Student: The target is a bacterial cyclic nucleotide-binding domain-containing protein: MPTDIGTLESLDIFEGLAYKELEQIAPLMNSARVTEGEVLTRRDDPAHTFFVILSGNFMLYFKENRAFTLHKKGDIMGWSTVVPPFKYRGTSVALTDGEILTMSAQEFLRLIQENSGLSDKIMRKINTVAEERMPFVKGE

The starting minibinder is: RAILYLTEESIAWMRSLSSDRLARTLQIMFEHISEFLSEEDRKKFQKLIKKIKKGREEAFDEILSEFMSGN

Predicted structure:
Amino acid sequence: MPTDIGTLESLDIFEGLAYKELEQIAPLMNSARVTEGEVLTRRDDPAHTFFVILSGNFMLYFKENRAFTLHKKGDIMGWSTVVPPFKYRGTSVALTDGEILTMSAQEFLRLIQENSGLSDKIMRKINTVAEERMPFVKGE
Amino acid sequence: RAILYLTEESIAWMRSLSSDRLARTLQIMFEHISEFLSEEDRKKFQKLIKKIKKGREEAFDEILSEFMSGN
Repeated sequence: MPTDIGTLESLDIFEGLAYKELEQIAPLMNSARVTEGEVLTRRDDPAHTFFVILSGNFMLYFKENRAFTLHKKGDIMGWSTVVPPFKYRGTSVALTDGEILTMSAQEFLRLIQENSGLSDKIMRKINTVAEERMPFVKGE
Repeated sequence: RAILYLTEESIAWMRSLSSDRLARTLQIMFEHISEFLSEEDRKKFQKLIKKIKKGREEAFDEILSEFMSGN
């Protein structure tokens, strides 16, 4: 079953989207459970999957062993699915059992390319996250 | 000295965990950094995790000091 639209409305990444825009996104999102210790992304792998946290705690760590935890519903992993060079910049690991939403990079890119209004809103959020995380990516 | 640099927000979240949850969280983190530790440091890290698991939460301050955060 597609993800409930009410669930999507609560997520920061989709803030400001109209109901009809959420209707386009919901069928592309799949829910999945994760088990503590599970690796979701590996640094330098091609970014094929975009993730949104519904529950649980995750560690994201980068080159030079800089790390932070993600613990808020709506936090994202895999912004590199839609941002060049389309490779994961960090390794993501579940610290607890949890639940996530996933979208394939192909579907996400198609959604962005085919829907300019939706694209503007989502890409601003994605770019903000990428900018906030870039100091950890570069290591200083 | 630090093998894994954590944000202050991340450290605060870890301090809010029960002893069992904190120990399991640290074990997962250890598995990702252990290749960068000497055999002596691996043993020390694991010993401190065991102390935390037994409720000796002050061992977390020692882990932070020696392995994870720059003060």

Tutor: Every structure and binding outcome here is computed rather than measured.

Student: True or false: with Y5T+R21Q+H32G+S69K, the binder no longer binds as well as the starting design.

Tutor: True, it is predicted to bind less well. Gln21 gives up arginine's salt bridge to target Glu36, and Gly32 loses histidine's hydrogen bond to target Tyr61. Thr5 keeps the backbone pairing but leaves target Arg66. The start remains the working design.

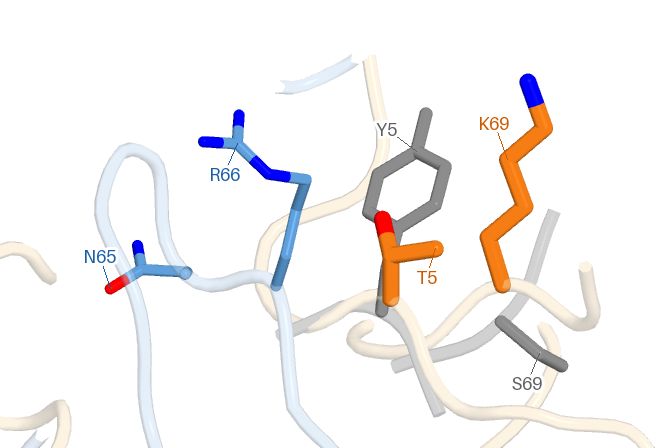
Y5T and S69K, with target Asn65 and Arg66; old side chains are gray, new ones orange and target residues blue. Throughout, dashed lines are the polar contacts of just the one model drawn; the text counts only contacts that most of the models share.

Student: Does T7V+E9Y+S10G enhance binding?

Tutor: No, it reduces predicted binding. In the binder's first helix, Gly10 lacks the hydroxyl that hydrogen-bonded to target Thr69. Val7 leaves target Phe136, while Tyr9 rests against target His71 as glutamate did.

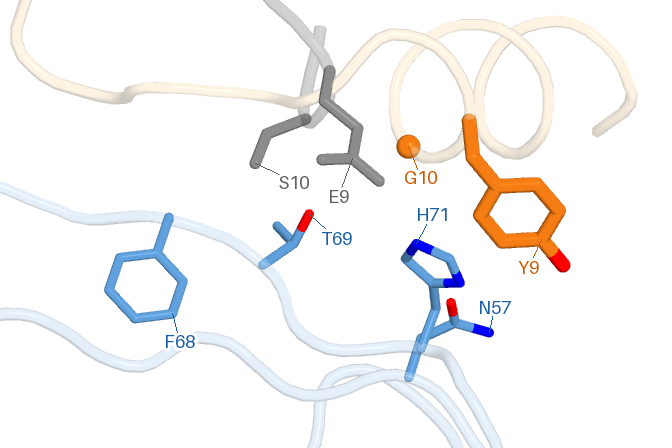
S10G and E9Y, with target Asn57, Phe68, Thr69 and His71.

Student: How does I3T+L6N+R24E compare with the working design?

Tutor: It is expected to bind far more weakly. Glu24 replaces a salt bridge to target Glu36 with a like charge, probably repelling it. Polar Asn6 loses leucine's packing on target Ala67, and the binder's backbone bonds to target Asn65 disappear.

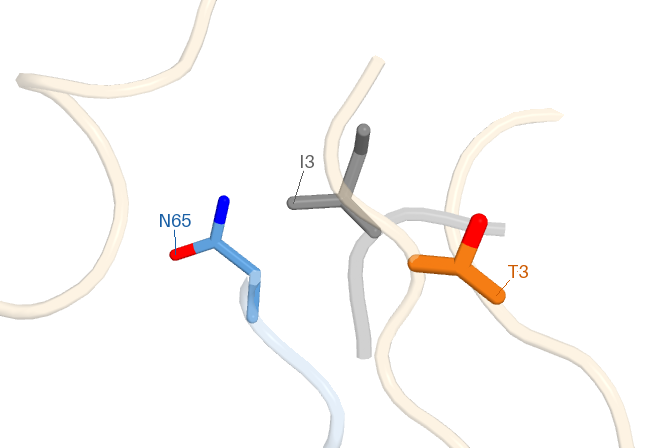
I3T beside target Asn65, with the old binder laid onto the new pose.

Student: What's the binding outcome of E9S+I28V+H32Y+F36L?

Tutor: A predicted reduction. Ser9 leaves target His71, and Val28 leaves target Gly37. Tyr32 reaches target Met59 but loses the hydrogen bond to Tyr61. Binder Arg21, though unchanged, also loses its salt bridge.

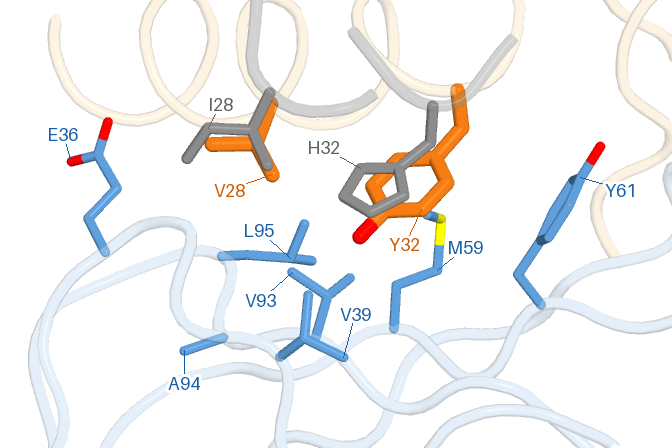
I28V and H32Y, with target Glu36, Met59, Tyr61, Val93 and Leu95.

Student: Is I3V+Y5T+T7P+F36A an upgrade?

Tutor: Yes, a predicted upgrade, and it becomes the working design. Pro7 adds target Phe68 to the existing Phe136 contact, and its nonpolar ring plausibly suits those aromatics. Val3 and Thr5 preserve the backbone bonds, and the binder's Phe36 had hardly engaged the target. No mutation can take sole credit.

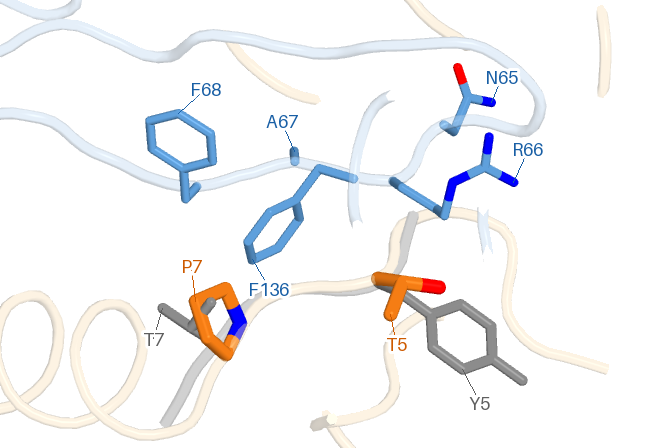
Y5T and T7P, with target Asn65, Arg66, Ala67, Phe68 and Phe136.

Student: True or false: with R24H+H32L+I33T, the binder no longer binds as well as the working design.

Tutor: True, modelled binding is weaker. Shorter, largely uncharged His24 loses the salt bridge to target Glu36. Leu32 keeps target Val93 but lets go of Tyr61, which the binder's Thr33 now touches.

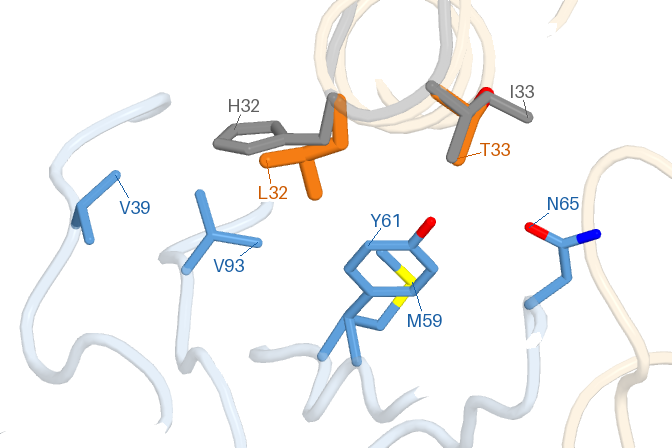
H32L and I33T, with target Met59, Tyr61, Asn65 and Val93.

Student: Does S10T+W13Y+H32Y enhance binding?

Tutor: No, predicted binding is essentially unaltered, so the working design stays. Thr10 still hydrogen-bonds to target Thr69's backbone. Tyr13 trades tryptophan's packing on target Thr69 and Leu95 for a hydrogen bond to Asn57, while Tyr32 adds target Met59 and Thr91. Gains and losses may cancel.

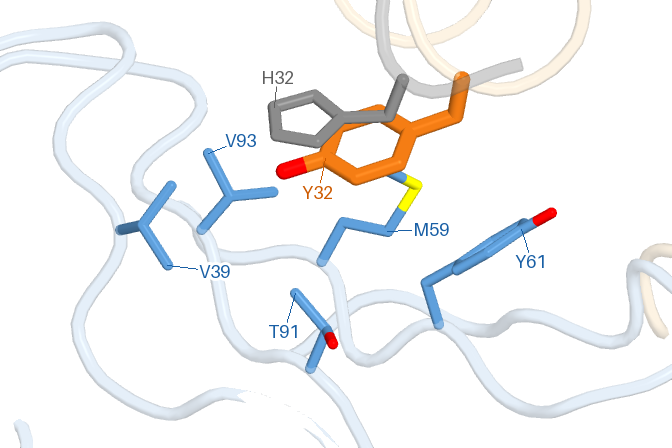
H32Y, with target Met59, Tyr61, Thr91 and Val93.

Student: Describe how V3I+P7N+I28R+N71R binds.

Tutor: More weakly than the working design, by prediction. Arg28 gains a salt bridge to target Glu36, and Arg71 bonds to target Glu140's backbone. But Asn7 loses target Phe68, and binder Trp13 and Thr25 leave target Leu95. The new polar contacts apparently don't repay the lost packing.

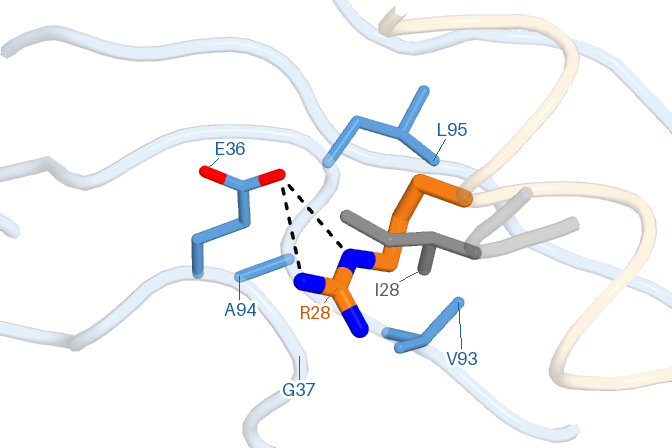
I28R, with target Glu36, Gly37, Val93 and Leu95.

Student: What's the outcome of T5Y+T25Y+H32Q?

Tutor: A large predicted reduction, with no reliable bound arrangement to inspect. The starting design already had Tyr5, so suspicion falls on bulky Tyr25 crowding target Leu95, or Gln32 replacing the ring against target Tyr61.

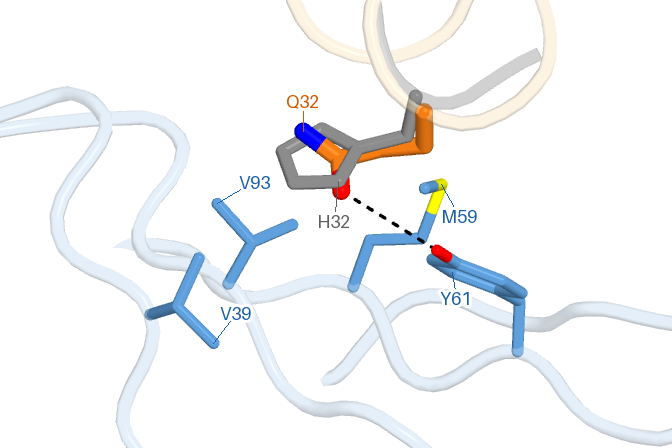
H32Q, with target Val39, Met59, Tyr61 and Val93.

Student: Is L4F+T5M+P7V an upgrade?

Tutor: No, a steep predicted downgrade. On the binder's strand, Phe4 adds target Met59, Tyr61 and Ala67, and Met5 adds Arg66. Val7 loses target Phe68, and binder Met29 leaves target Leu95. These contacts don't readily explain so large a fall.

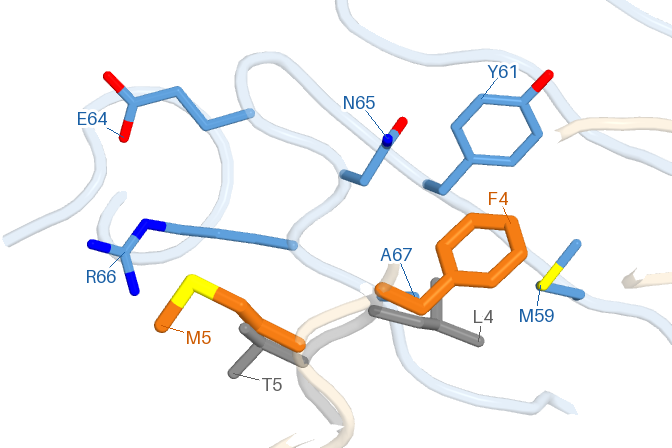
T5M and L4F, with target Met59, Tyr61, Asn65, Arg66 and Ala67.

Student: True or false: with W13Y+I28T+I33L+N71D, the binder no longer binds as well.

Tutor: True, weaker binding is predicted. Tyr13 again gives up target Thr69 and Leu95, smaller Thr28 leaves target Glu36, and binder His32 loses its hydrogen bond. W13Y was tolerated earlier, so its companions may matter here.

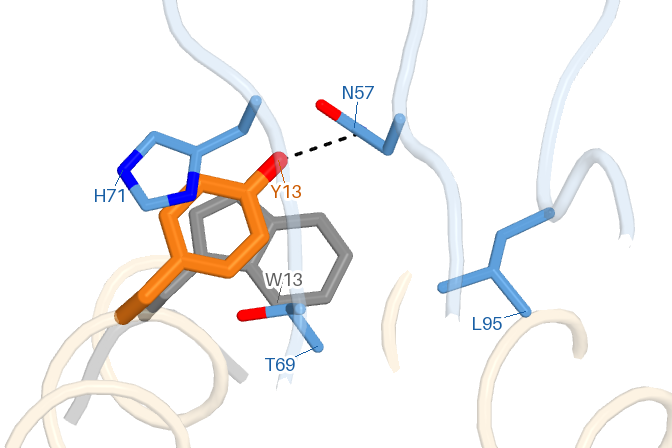
W13Y, with target Asn57, Thr69, His71 and Leu95.

Student: Does L6I+P7M+S10E+R21E enhance binding?

Tutor: No, it sharply reduces computed binding. Glu21 loses arginine's hold on target Glu36, Leu95 and Thr96. Ile6 and Met7 both leave target Phe68. Longer Glu10 bonds to target Thr69 and His71 but misses the Thr69 backbone.

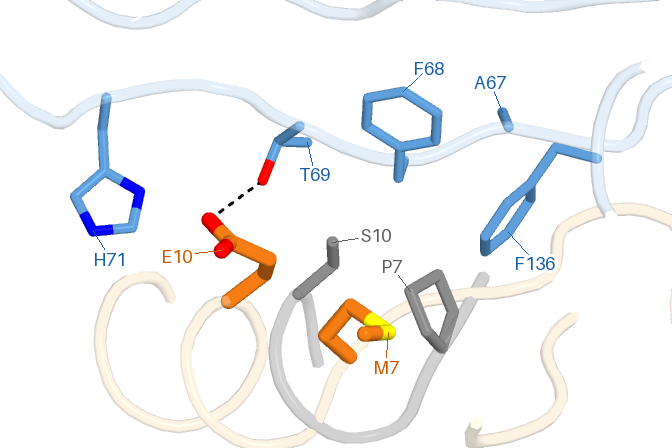
S10E and P7M, with target Ala67, Phe68, Thr69, His71 and Phe136.

Student: How does T5L+P7W+R24A+I33E compare?

Tutor: It is predicted to bind far more weakly. Leu5 and Trp7 preserve the strand's contacts, but Ala24 cannot form the salt bridge to target Glu36, and Glu33 loses isoleucine's packing on target Asn65. Those losses are plausible causes.

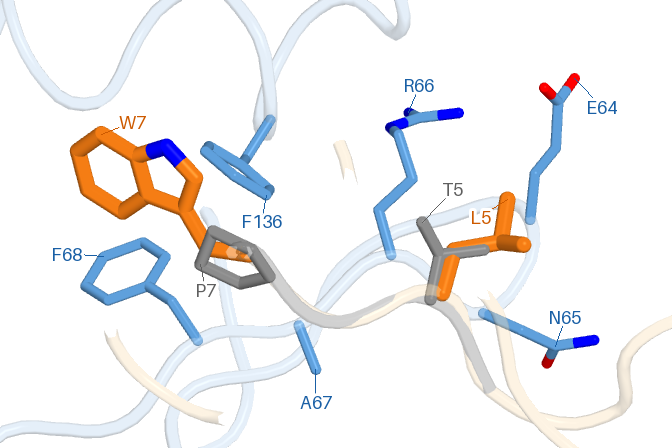
T5L and P7W, with target Asn65, Arg66, Ala67, Phe68 and Phe136.

Student: What's the outcome of S10D+I28V+H32V?

Tutor: A predicted improvement, and this becomes the working design. Asp10 preserves serine's hydrogen bonds to target Thr69. Val28 adds target Gly37 and Val93, while Val32 trades the Tyr61 hydrogen bond for extra packing on target Met59. Compact nonpolar side chains may seat the binder's second helix better, though I28V also appeared in a losing mutant.

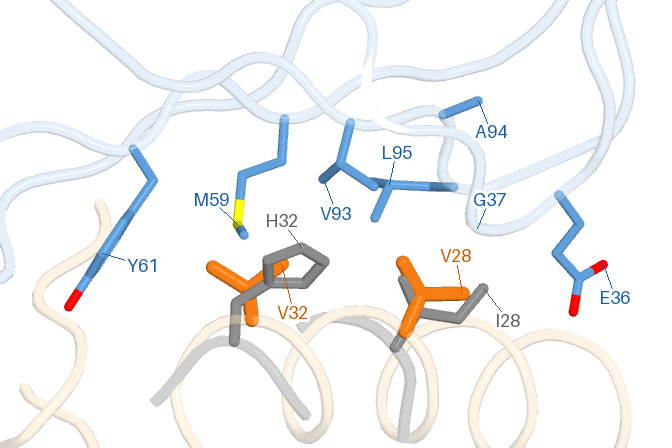
I28V and H32V, with target Glu36, Gly37, Met59, Tyr61, Val93 and Leu95.

Student: Is S19D+M29I+K43A an upgrade?

Tutor: No, a predicted downgrade. Binder positions 19 and 43 have no lasting target contact before or after. Ile29 keeps target Met59 but loses Leu95, suggesting that methionine's reach helps it span both.

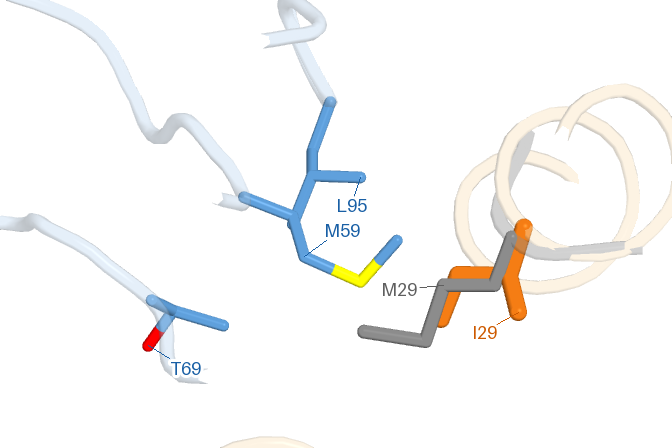
M29I, with target Met59, Thr69 and Leu95.

Student: True or false: with L4E+L6M+W13Q+M29G, the binder no longer binds as well.

Tutor: True, predicted binding is far weaker, and no trustworthy pose emerges. Binder Leu4, Trp13 and Met29 covered target Met59, Tyr61 and Leu95 between them. Charged, polar or absent side chains probably cannot replace that hydrophobic cover.

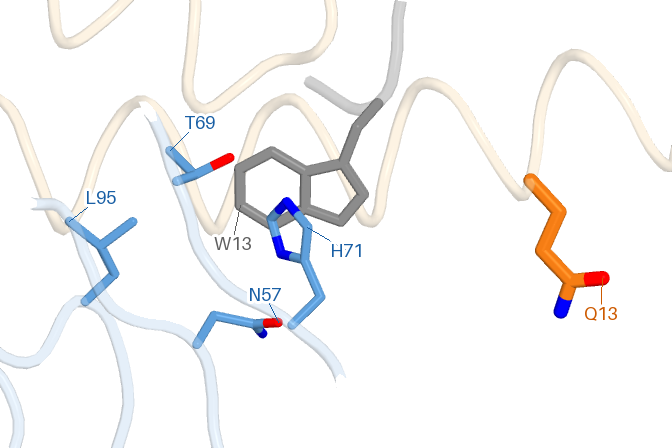
W13Q laid onto the earlier pose, with target Asn57, Thr69, His71 and Leu95.

Student: Does L4R+D10Y+V28N enhance binding?

Tutor: No, it greatly reduces predicted binding, and the pose is uncertain. Arg4 and Asn28 put charge and polarity where the binder met target Met59 and Leu95. Tyr10 may be too large for aspartate's place beside target Thr69.

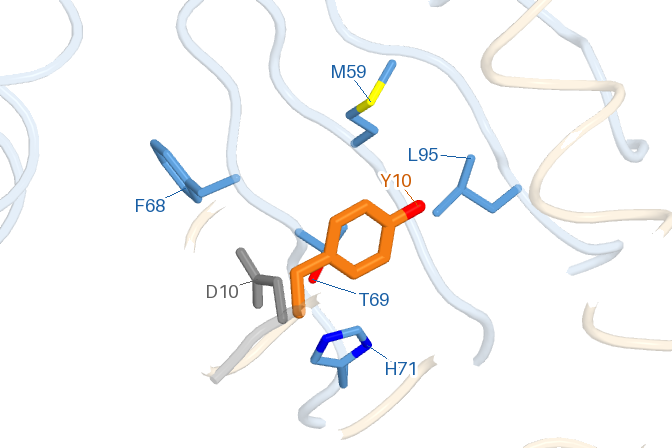
D10Y laid onto the earlier pose, with target Phe68, Thr69 and His71.

Student: Describe how D10L+R24L+V32A binds.

Tutor: Far more weakly in the prediction, and in a different pose. Leu10 leaves target Thr69 for Met59 and Tyr61, Leu24 loses target Glu36, and Ala32 shifts to target Asn57. Removing polar anchors may let the binder slide.

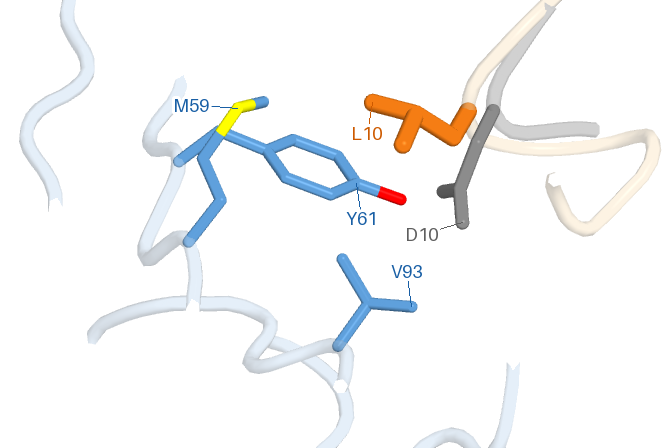
D10L, with target Met59, Tyr61 and Val93 and the old binder laid onto the new pose.

Student: Which design is best overall?

Tutor: The one carrying I3V+Y5T+T7P+S10D+I28V+H32V+F36A, predicted to bind far better than the start, with a confidently modelled interface: RAVLTLPEEDIAWMRSLSSDRLARTLQVMFEVISEALSEEDRKKFQKLIKKIKKGREEAFDEILSEFMSGN

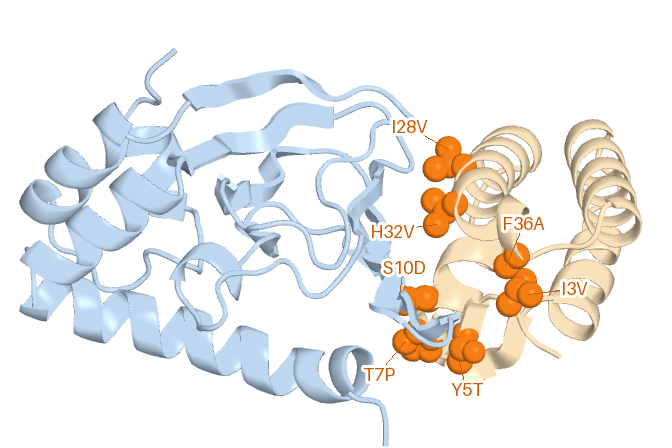
The final complex, with the target pale blue, the binder pale orange and the changed side chains as orange spheres.

Student: What does this target want from a binder?

Tutor: The predictions favor a strand pairing with target Asn65 and Ala67 through binder position 5's backbone, with Leu4 and Leu6 packed alongside and Pro7 against target Phe68 and Phe136. Binder position 10 suits a small hydrogen-bonding side chain facing target Thr69, and 13 an aromatic near target Asn57 and His71. Binder Arg21 and Arg24 complement target Glu36. Compact Val28 and Val32, with longer Met29, cover target Met59, Tyr61, Val93 and Leu95.

They disfavor replacing either arginine, especially with an acid, putting bulk at binder positions 10 or 25, and making the hydrophobic contacts polar. Since the mutations came in groups, each preference remains an inference.